# Mutating a minibinder against HpaR, one design at a time

The target was HpaR, the homoprotocatechuate degradation operon regulator from Actinomycetota.

Target sequence: MALMRARESAMRVFRPVLAAHDLTEQQWRVLRCLAAEPAGLEVGEIAERTFLLGPSLSRILSRLDERGLVVRDTVAHDQRRCRVALADAGWDIVRTVAPHSEAAYGLIERRFGRQRLDHLTTLLDELAAIDWASPDPDDPDPEAAP

Starting binder sequence: GPSNLAAGLSPEEIAEVLTKKMDAIIADAAAQKDEGELFTIKEADSLLAEILKWIEDNGFDKELTDADYEAIALYMVERVL

Modelled complex:
């Protein structure tokens, strides 16, 4: 619960910036992902990097394509091997939004504190690195637990 | 066939209808699984595709924004994965 509340609180700072440019959070996530790879990415690679389910990504890519923000290079008869890259207009949007995104994160850093944000990042990295497959010697006896 | 179940519904009523439908789709899929069997990412994709098709078939697509579609995808992920 606390992690989800923190994410939602942080998004309140950035969401108005995205809305001013007719972007959703997930649309921006895709655009930013593509900006990191100017040569483009296959749809499966985009899904992995953005943590989006296939049907959601497919809808997002269609919306970005309708706006002329991406270009598609479809391998014949195989949509899953479609390579996607930013169009010129997509680069213009990214260049326009990126400074506002940085300013929004800068506000969070000033209000929350850089040292506290760094500590939080360290804790989140530690949480993400837990090996859930390994037995924990302190785990309760499964027969004694509910 | 095509229908317009969204006609005349408030945004709150639309959210309630969609939530009930998503819960029903998830519950039906869960009932077909062995005890303790988890959903895969591929199954989550299929369930999301099913609700998106239902939305279109029943006229809800004209009442939903891109942000609404993203919220629907998050709801499915939170309930399924």
């Amino acid at each position: 619960m606390a992690l989800m509340r923190a994410r939602e609180s942080a998004m309140r700072v950035f969401r108005p910036v995205l809305a001013a440019h007719d972007l959703t959070e997930q649309q921006w996530r895709v655009l930013r992902c593509l900006a990191a790879e100017p040569a483009g990415l296959e749809v499966g690679e985009i899904a992995e990097r953005t943590f989006l389910l296939g049907p959601s990504l497919s809808r997002i890519l269609s919306r970005l394509d309708e706006r002329g923000l991406v270009v598609r290079d479809t391998v014949a008869h195989d949509q899953r091997r479609c390579r996607v890259a930013l169009a010129d207009a997509g680069w213009d949007i990214v260049r326009t939004v990126a400074p506002h995104s940085e300013a929004a994160y800068g506000l969070i850093e000033r209000r929350f504190g850089r040292q506290r944000l760094d500590h939080l990042t360290t804790l989140l990295d530690e949480l993400a690195a837990i090996d859930w497959a390994s037995p924990d010697p302190d785990d309760p006896d499964p027969e004694a637990a509910p | 066939g095509p229908s317009n179940l969204a006609a005349g519904l408030s945004p709150e009523e639309i959210a309630e209808v969609l939530t009930k439908k998503m819960d029903a789709i998830i519950a039906d899929a869960a009932a077909q699984k062995d005890e303790g069997e988890l959903f895969t990412i591929k199954e989550a994709d299929s369930l999301l595709a099913e609700i998106l098709k239902w939305i279109e078939d029943n006229g809800f697509d004209k009442e939903l924004t891109d942000a609404d579609y993203e919220a629907i995808a998050l709801y499915m992920v939170e309930r399924v994965l």

All structures and binding outcomes described here were predicted by computer, and none was measured.

## Design 1: E70D

Glu70, on the binder's third helix, hydrogen bonded to the target's Thr24 and the backbone of Gln26, and rested against both residues. Shortening it to aspartate raised predicted affinity, and this design became the incumbent, the best so far and the base for further mutations. Asp70 kept those contacts and added a hydrogen bond from its own backbone to Gln26. The shorter side chain may have let the helix settle closer.

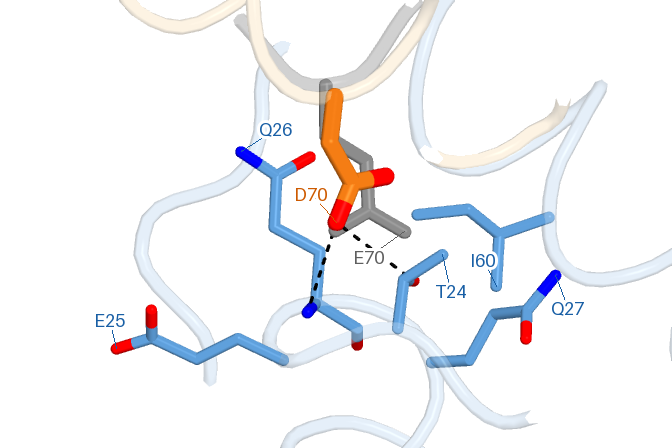
E70D beside target Thr24, Glu25, Gln26 and Gln27, with the old side chain in gray, the new one in orange and the target's residues in blue. In every panel, a dashed line is a polar contact in that particular model; the text follows the consensus of the predictions, so the two can differ.

## Design 2: L48R

Leu48, on the binder's second helix, nestled against target Leu53, Pro55 and Ser56. With arginine there, predicted affinity fell sharply, and the mutation was dropped. No reliable bound arrangement emerged. A long, charged side chain was probably a poor match for this largely nonpolar patch.

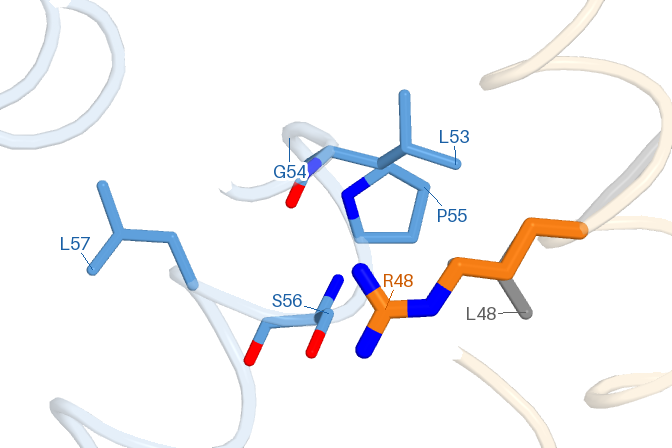
L48R overlaid on the incumbent's pose, near target Leu53, Pro55 and Ser56.

## Design 3: L52V

One turn along, the binder's Leu52 leaned on target Pro55. The valine design badly underperformed the incumbent in silico, so leucine stayed. The variant could not be placed on the target with confidence. Valine is shorter and less suited to helices, and either property could have mattered.

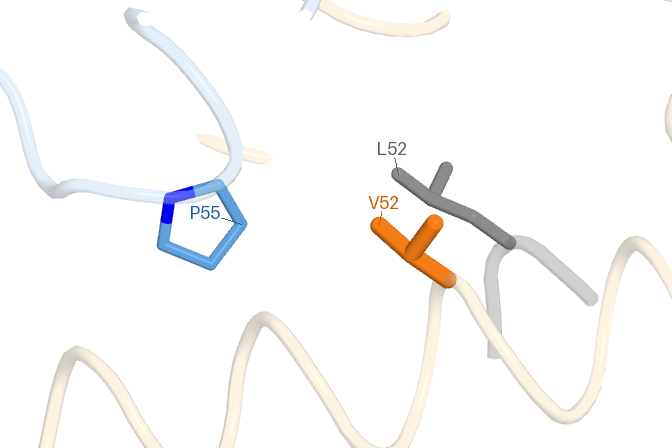
L52V next to target Pro55.

## Design 4: A49G and A67T

Binder Ala49 sat against target Pro55, while Ala67, on helix 3, only grazed target Thr24. Mutating both left predicted affinity about level, and neither change was kept. Gly49 made just a faint contact with Pro55, and Thr67 remained at the fringe of Thr24. The methyl group of Ala49 seemed dispensable, unless the mutations offset each other.

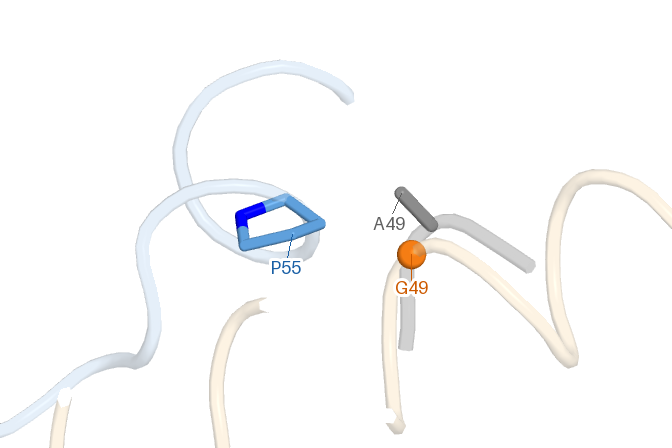
A49G next to target Pro55.

## Design 5: D45L

The binder's Asp45 hydrogen bonded to the backbone of target Gly54 and touched Pro55. Leucine was expected to hurt binding severely, and the incumbent stood. The prediction gave no trustworthy pose. Gly54 lies at the start of a target helix, where exposed backbone NH groups tend to welcome a carboxylate, so losing that pairing was a plausible cause.

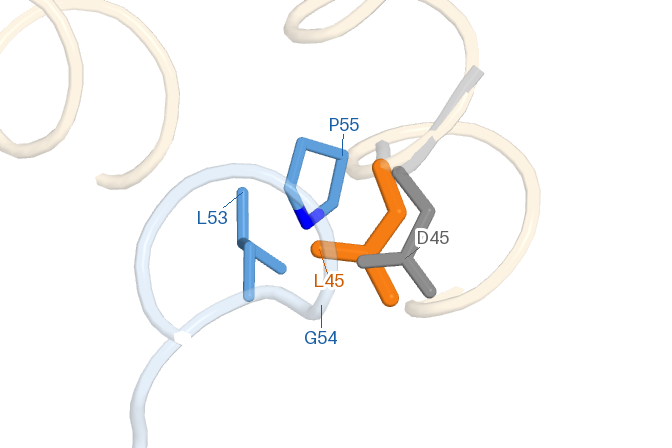
D45L overlaid on the incumbent's pose, with target Leu53, Gly54 and Pro55.

## Design 6: A49I

This mutation enlarged binder Ala49, which lay against target Pro55. Predicted affinity fell, and alanine was retained. Ile49 still met Pro55 and found no new partner. The contacts alone did not explain the loss, though the site may have had little room for a branched side chain.

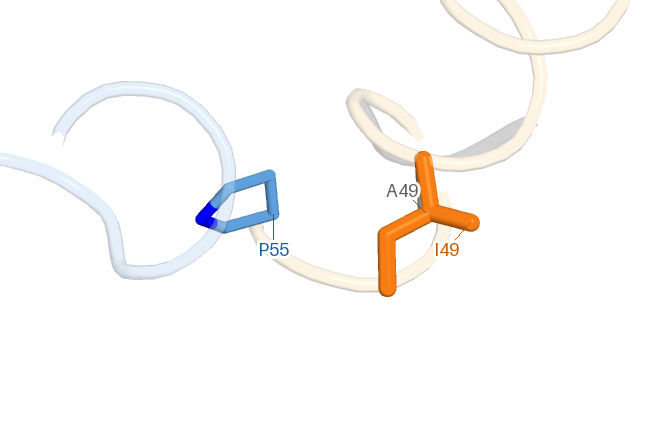
A49I alongside target Pro55.

## Design 7: L74Y

Leu74, on the binder's third helix, only brushed target Gln26. The tyrosine design outperformed the incumbent in silico and replaced it. Tyr74 lay against target Arg7 and Gln26 and hydrogen bonded to Glu25 and Arg29, while binder Asp70 gained a hydrogen bond to the backbone of Glu25. This polar surface apparently suited a side chain able to form hydrogen bonds, which leucine cannot do.

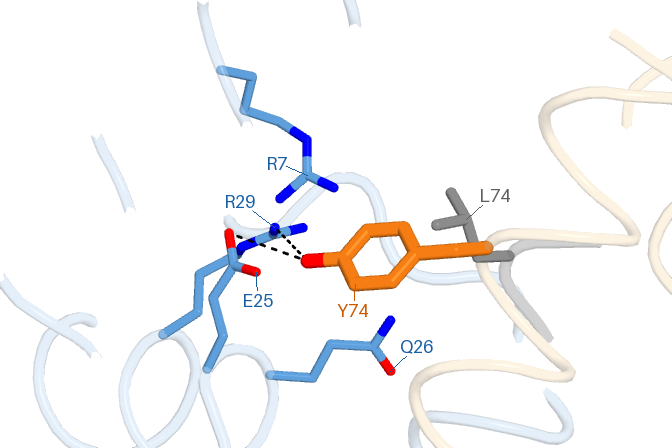
L74Y among target Arg7, Glu25, Gln26 and Arg29.

## Design 8: E78R

Binder Glu78, near the end of helix 3, made only glancing contact with target Met1. Reversing its charge was expected to reduce affinity greatly, and glutamate stayed. The binding mode became uncertain, which so slight a contact does not explain. Repulsion from the target's arginines is one possibility.

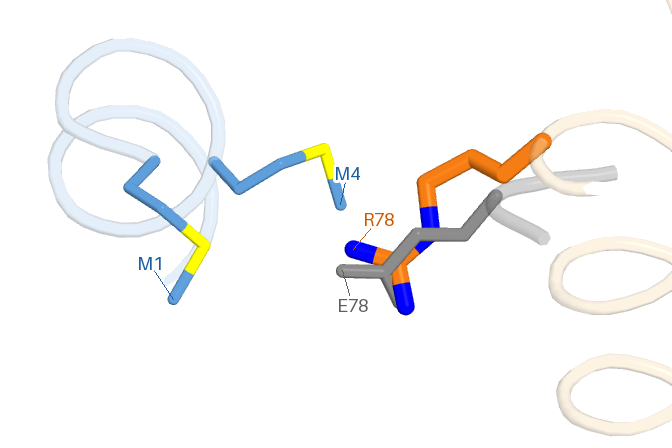
E78R near target Met1 and Met4.

## Design 9: D70H

In the incumbent, Asp70 hydrogen bonded to target Thr24 and the backbones of Glu25 and Gln26. Histidine sent predicted affinity far down and was discarded. No dependable complex was predicted. A bulky, mostly neutral ring probably could not replace a compact carboxylate at the start of this target helix.

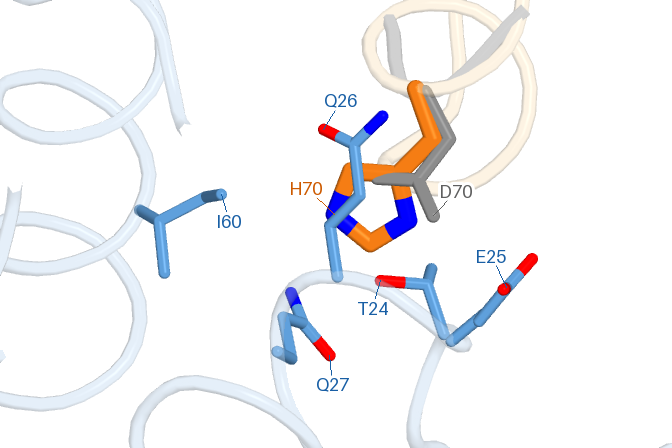
D70H overlaid on the incumbent's pose, with target Thr24, Glu25, Gln26 and Gln27.

## Design 10: L52Y

Here binder Leu52, in contact with target Pro55, became tyrosine. The mutation was expected to enhance affinity and joined E70D and L74Y in the incumbent. Tyr52 covered target Ser56 as well as Pro55. Aromatic rings often stack well on proline, and together with the valine result, this suggested that the position rewarded reach and a broad surface.

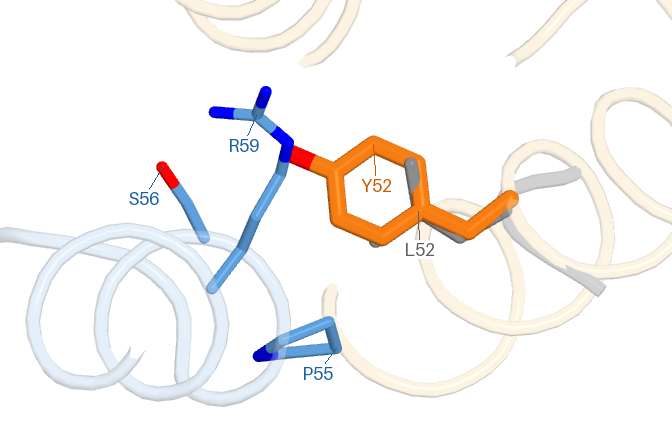
L52Y with target Pro55, Ser56 and Arg59.

## Design 11: L48V and A49L

Binder Leu48 spanned target Leu53, Pro55 and Ser56, and its neighbor Ala49 touched Pro55. The double mutant underperformed in silico by a wide margin and was set aside. Val48 no longer reached Ser56, Leu49 stayed on Pro55, and binder Tyr52 picked up target Arg59. Lost coverage at 48 and added bulk at 49 were both plausible causes, but their shares could not be separated.

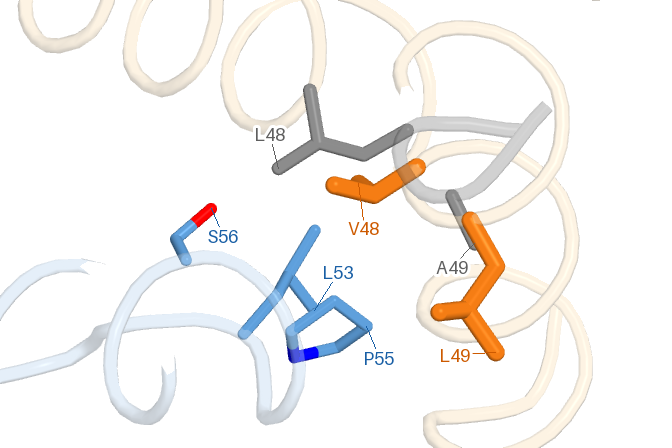
L48V and A49L facing target Leu53, Pro55 and Ser56.

## Design 12: D70E

This design restored the starting glutamate in place of binder Asp70, which was hydrogen bonded to target Thr24, Glu25 and Gln26. The reversal was expected to hurt binding, so aspartate remained. Glu70 preserved most contacts and, like aspartate, sat near the negative charge of Glu25, while binder Asp66 gained packing against target Arg63. However, the hydrogen bond from residue 70's own backbone to Gln26 disappeared, mirroring design 1 and again suggesting that length mattered.

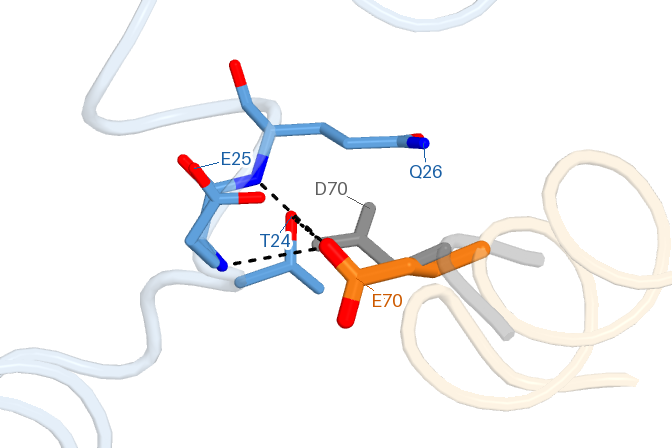
D70E beside target Thr24, Glu25 and Gln26.

## Design 13: A73N

Ala73, on the binder's third helix, lay just within reach of target Gln26 and Ser56. Predicted affinity was essentially unchanged with asparagine, and the incumbent held. Asn73 pressed against both residues and hydrogen bonded to the backbone of target Leu53. The cost of stripping water from its amide may have cancelled the benefit.

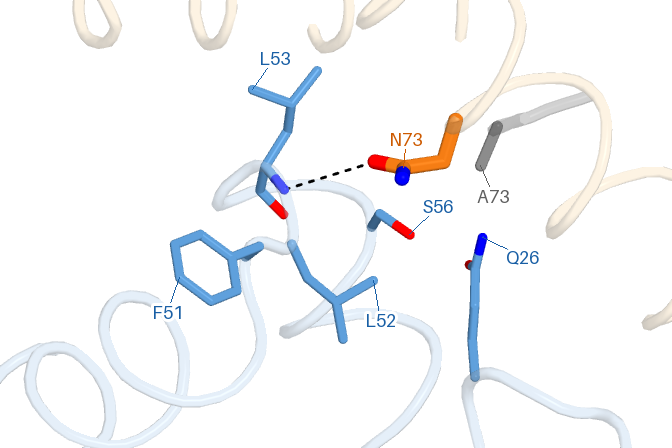
A73N with target Gln26, Leu53 and Ser56.

## Design 14: D66L

Asp66, early in the binder's third helix, formed salt bridges with target Arg59 and Arg63 and a hydrogen bond with Gln27. Predicted affinity dropped steeply with leucine, which was not kept. The binder's placement was too uncertain to read contacts from, but a hydrocarbon side chain can supply neither type of interaction, which likely accounted for the drop.

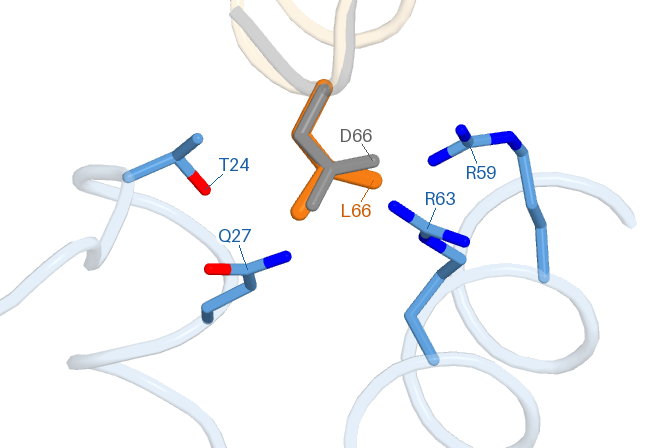
D66L overlaid on the incumbent's pose, near target Gln27, Arg59 and Arg63.

## Design 15: D45A and Y74E

In the incumbent, Asp45 bonded to the backbone of target Gly54, and Tyr74 hydrogen bonded to target Arg7, Glu25 and Arg29. Together, the mutations were expected to reduce affinity drastically, and both were rejected. No convincing pose was found. Design 5 made the loss of Asp45 a suspect, although placing glutamate near target Glu25 could also have contributed.

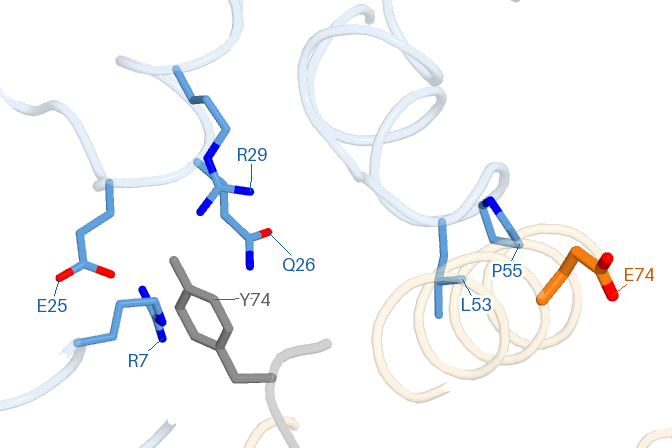
Y74E overlaid on the incumbent's pose, with target residues including Arg7, Glu25, Gln26 and Arg29.

## Design 16: A73N and Y74N

Binder Ala73 skimmed target Gln26 and Ser56, while Tyr74 engaged target Arg7, Glu25, Gln26 and Arg29. With asparagine at both positions, the design outperformed the incumbent in silico and took its place. Asn73 hydrogen bonded to the backbone of target Leu53 and rested on Ser56. Asn74 traded the tyrosine's network for a hydrogen bond to Gln26.

Since A73N alone had been neutral, Y74N appeared to help when Asn73 was present, but it was never tried alone. The contacts did not show why the trade paid off.

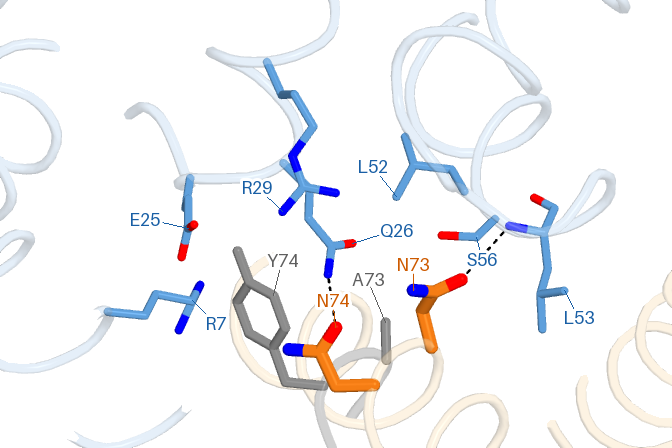
A73N and Y74N amid target Arg7, Glu25, Gln26, Arg29, Leu53 and Ser56.

## What the predictions favored

Design 16 was the best overall. It carried E70D, L52Y, A73N and L74N (by way of tyrosine), and its predicted affinity was far above that of the starting binder.

Final binder sequence: GPSNLAAGLSPEEIAEVLTKKMDAIIADAAAQKDEGELFTIKEADSLLAEIYKWIEDNGFDKELTDADYDAINNYMVERVL

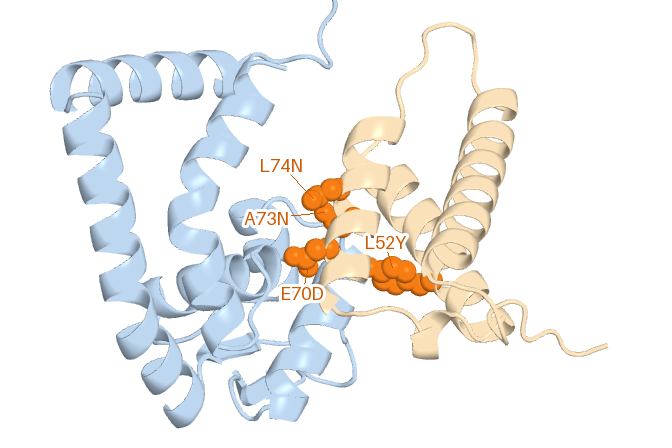
The whole final complex, with the target in pale blue, the binder in pale orange and the side chains that differ from the start as orange spheres.

On binder helix 2, the predictions favored broad nonpolar cover of target Leu53, Pro55 and Ser56, with leucine at 48, tyrosine at 52 and a small residue at 49. Binder Ala44 and, from helix 3, Val77 also touched Leu53, but neither was varied.

They also favored aspartate at the binder's polar anchors. Asp45 met the backbone of target Gly54, Asp66 paired with target Arg59, Arg63 and Gln27, and Asp70 bonded to target Thr24 and Gln26, where even glutamate fared worse. Binder Tyr69 lay on Arg59 and went untested. At binder position 74, uncharged hydrogen bonding side chains did best: tyrosine or, better still, asparagine alongside Asn73.

The binder changes to avoid, by these predictions, were leucine at 45 or 66, histidine at 70, arginine at 48 or 78, a shorter side chain at 52 and extra bulk at 49.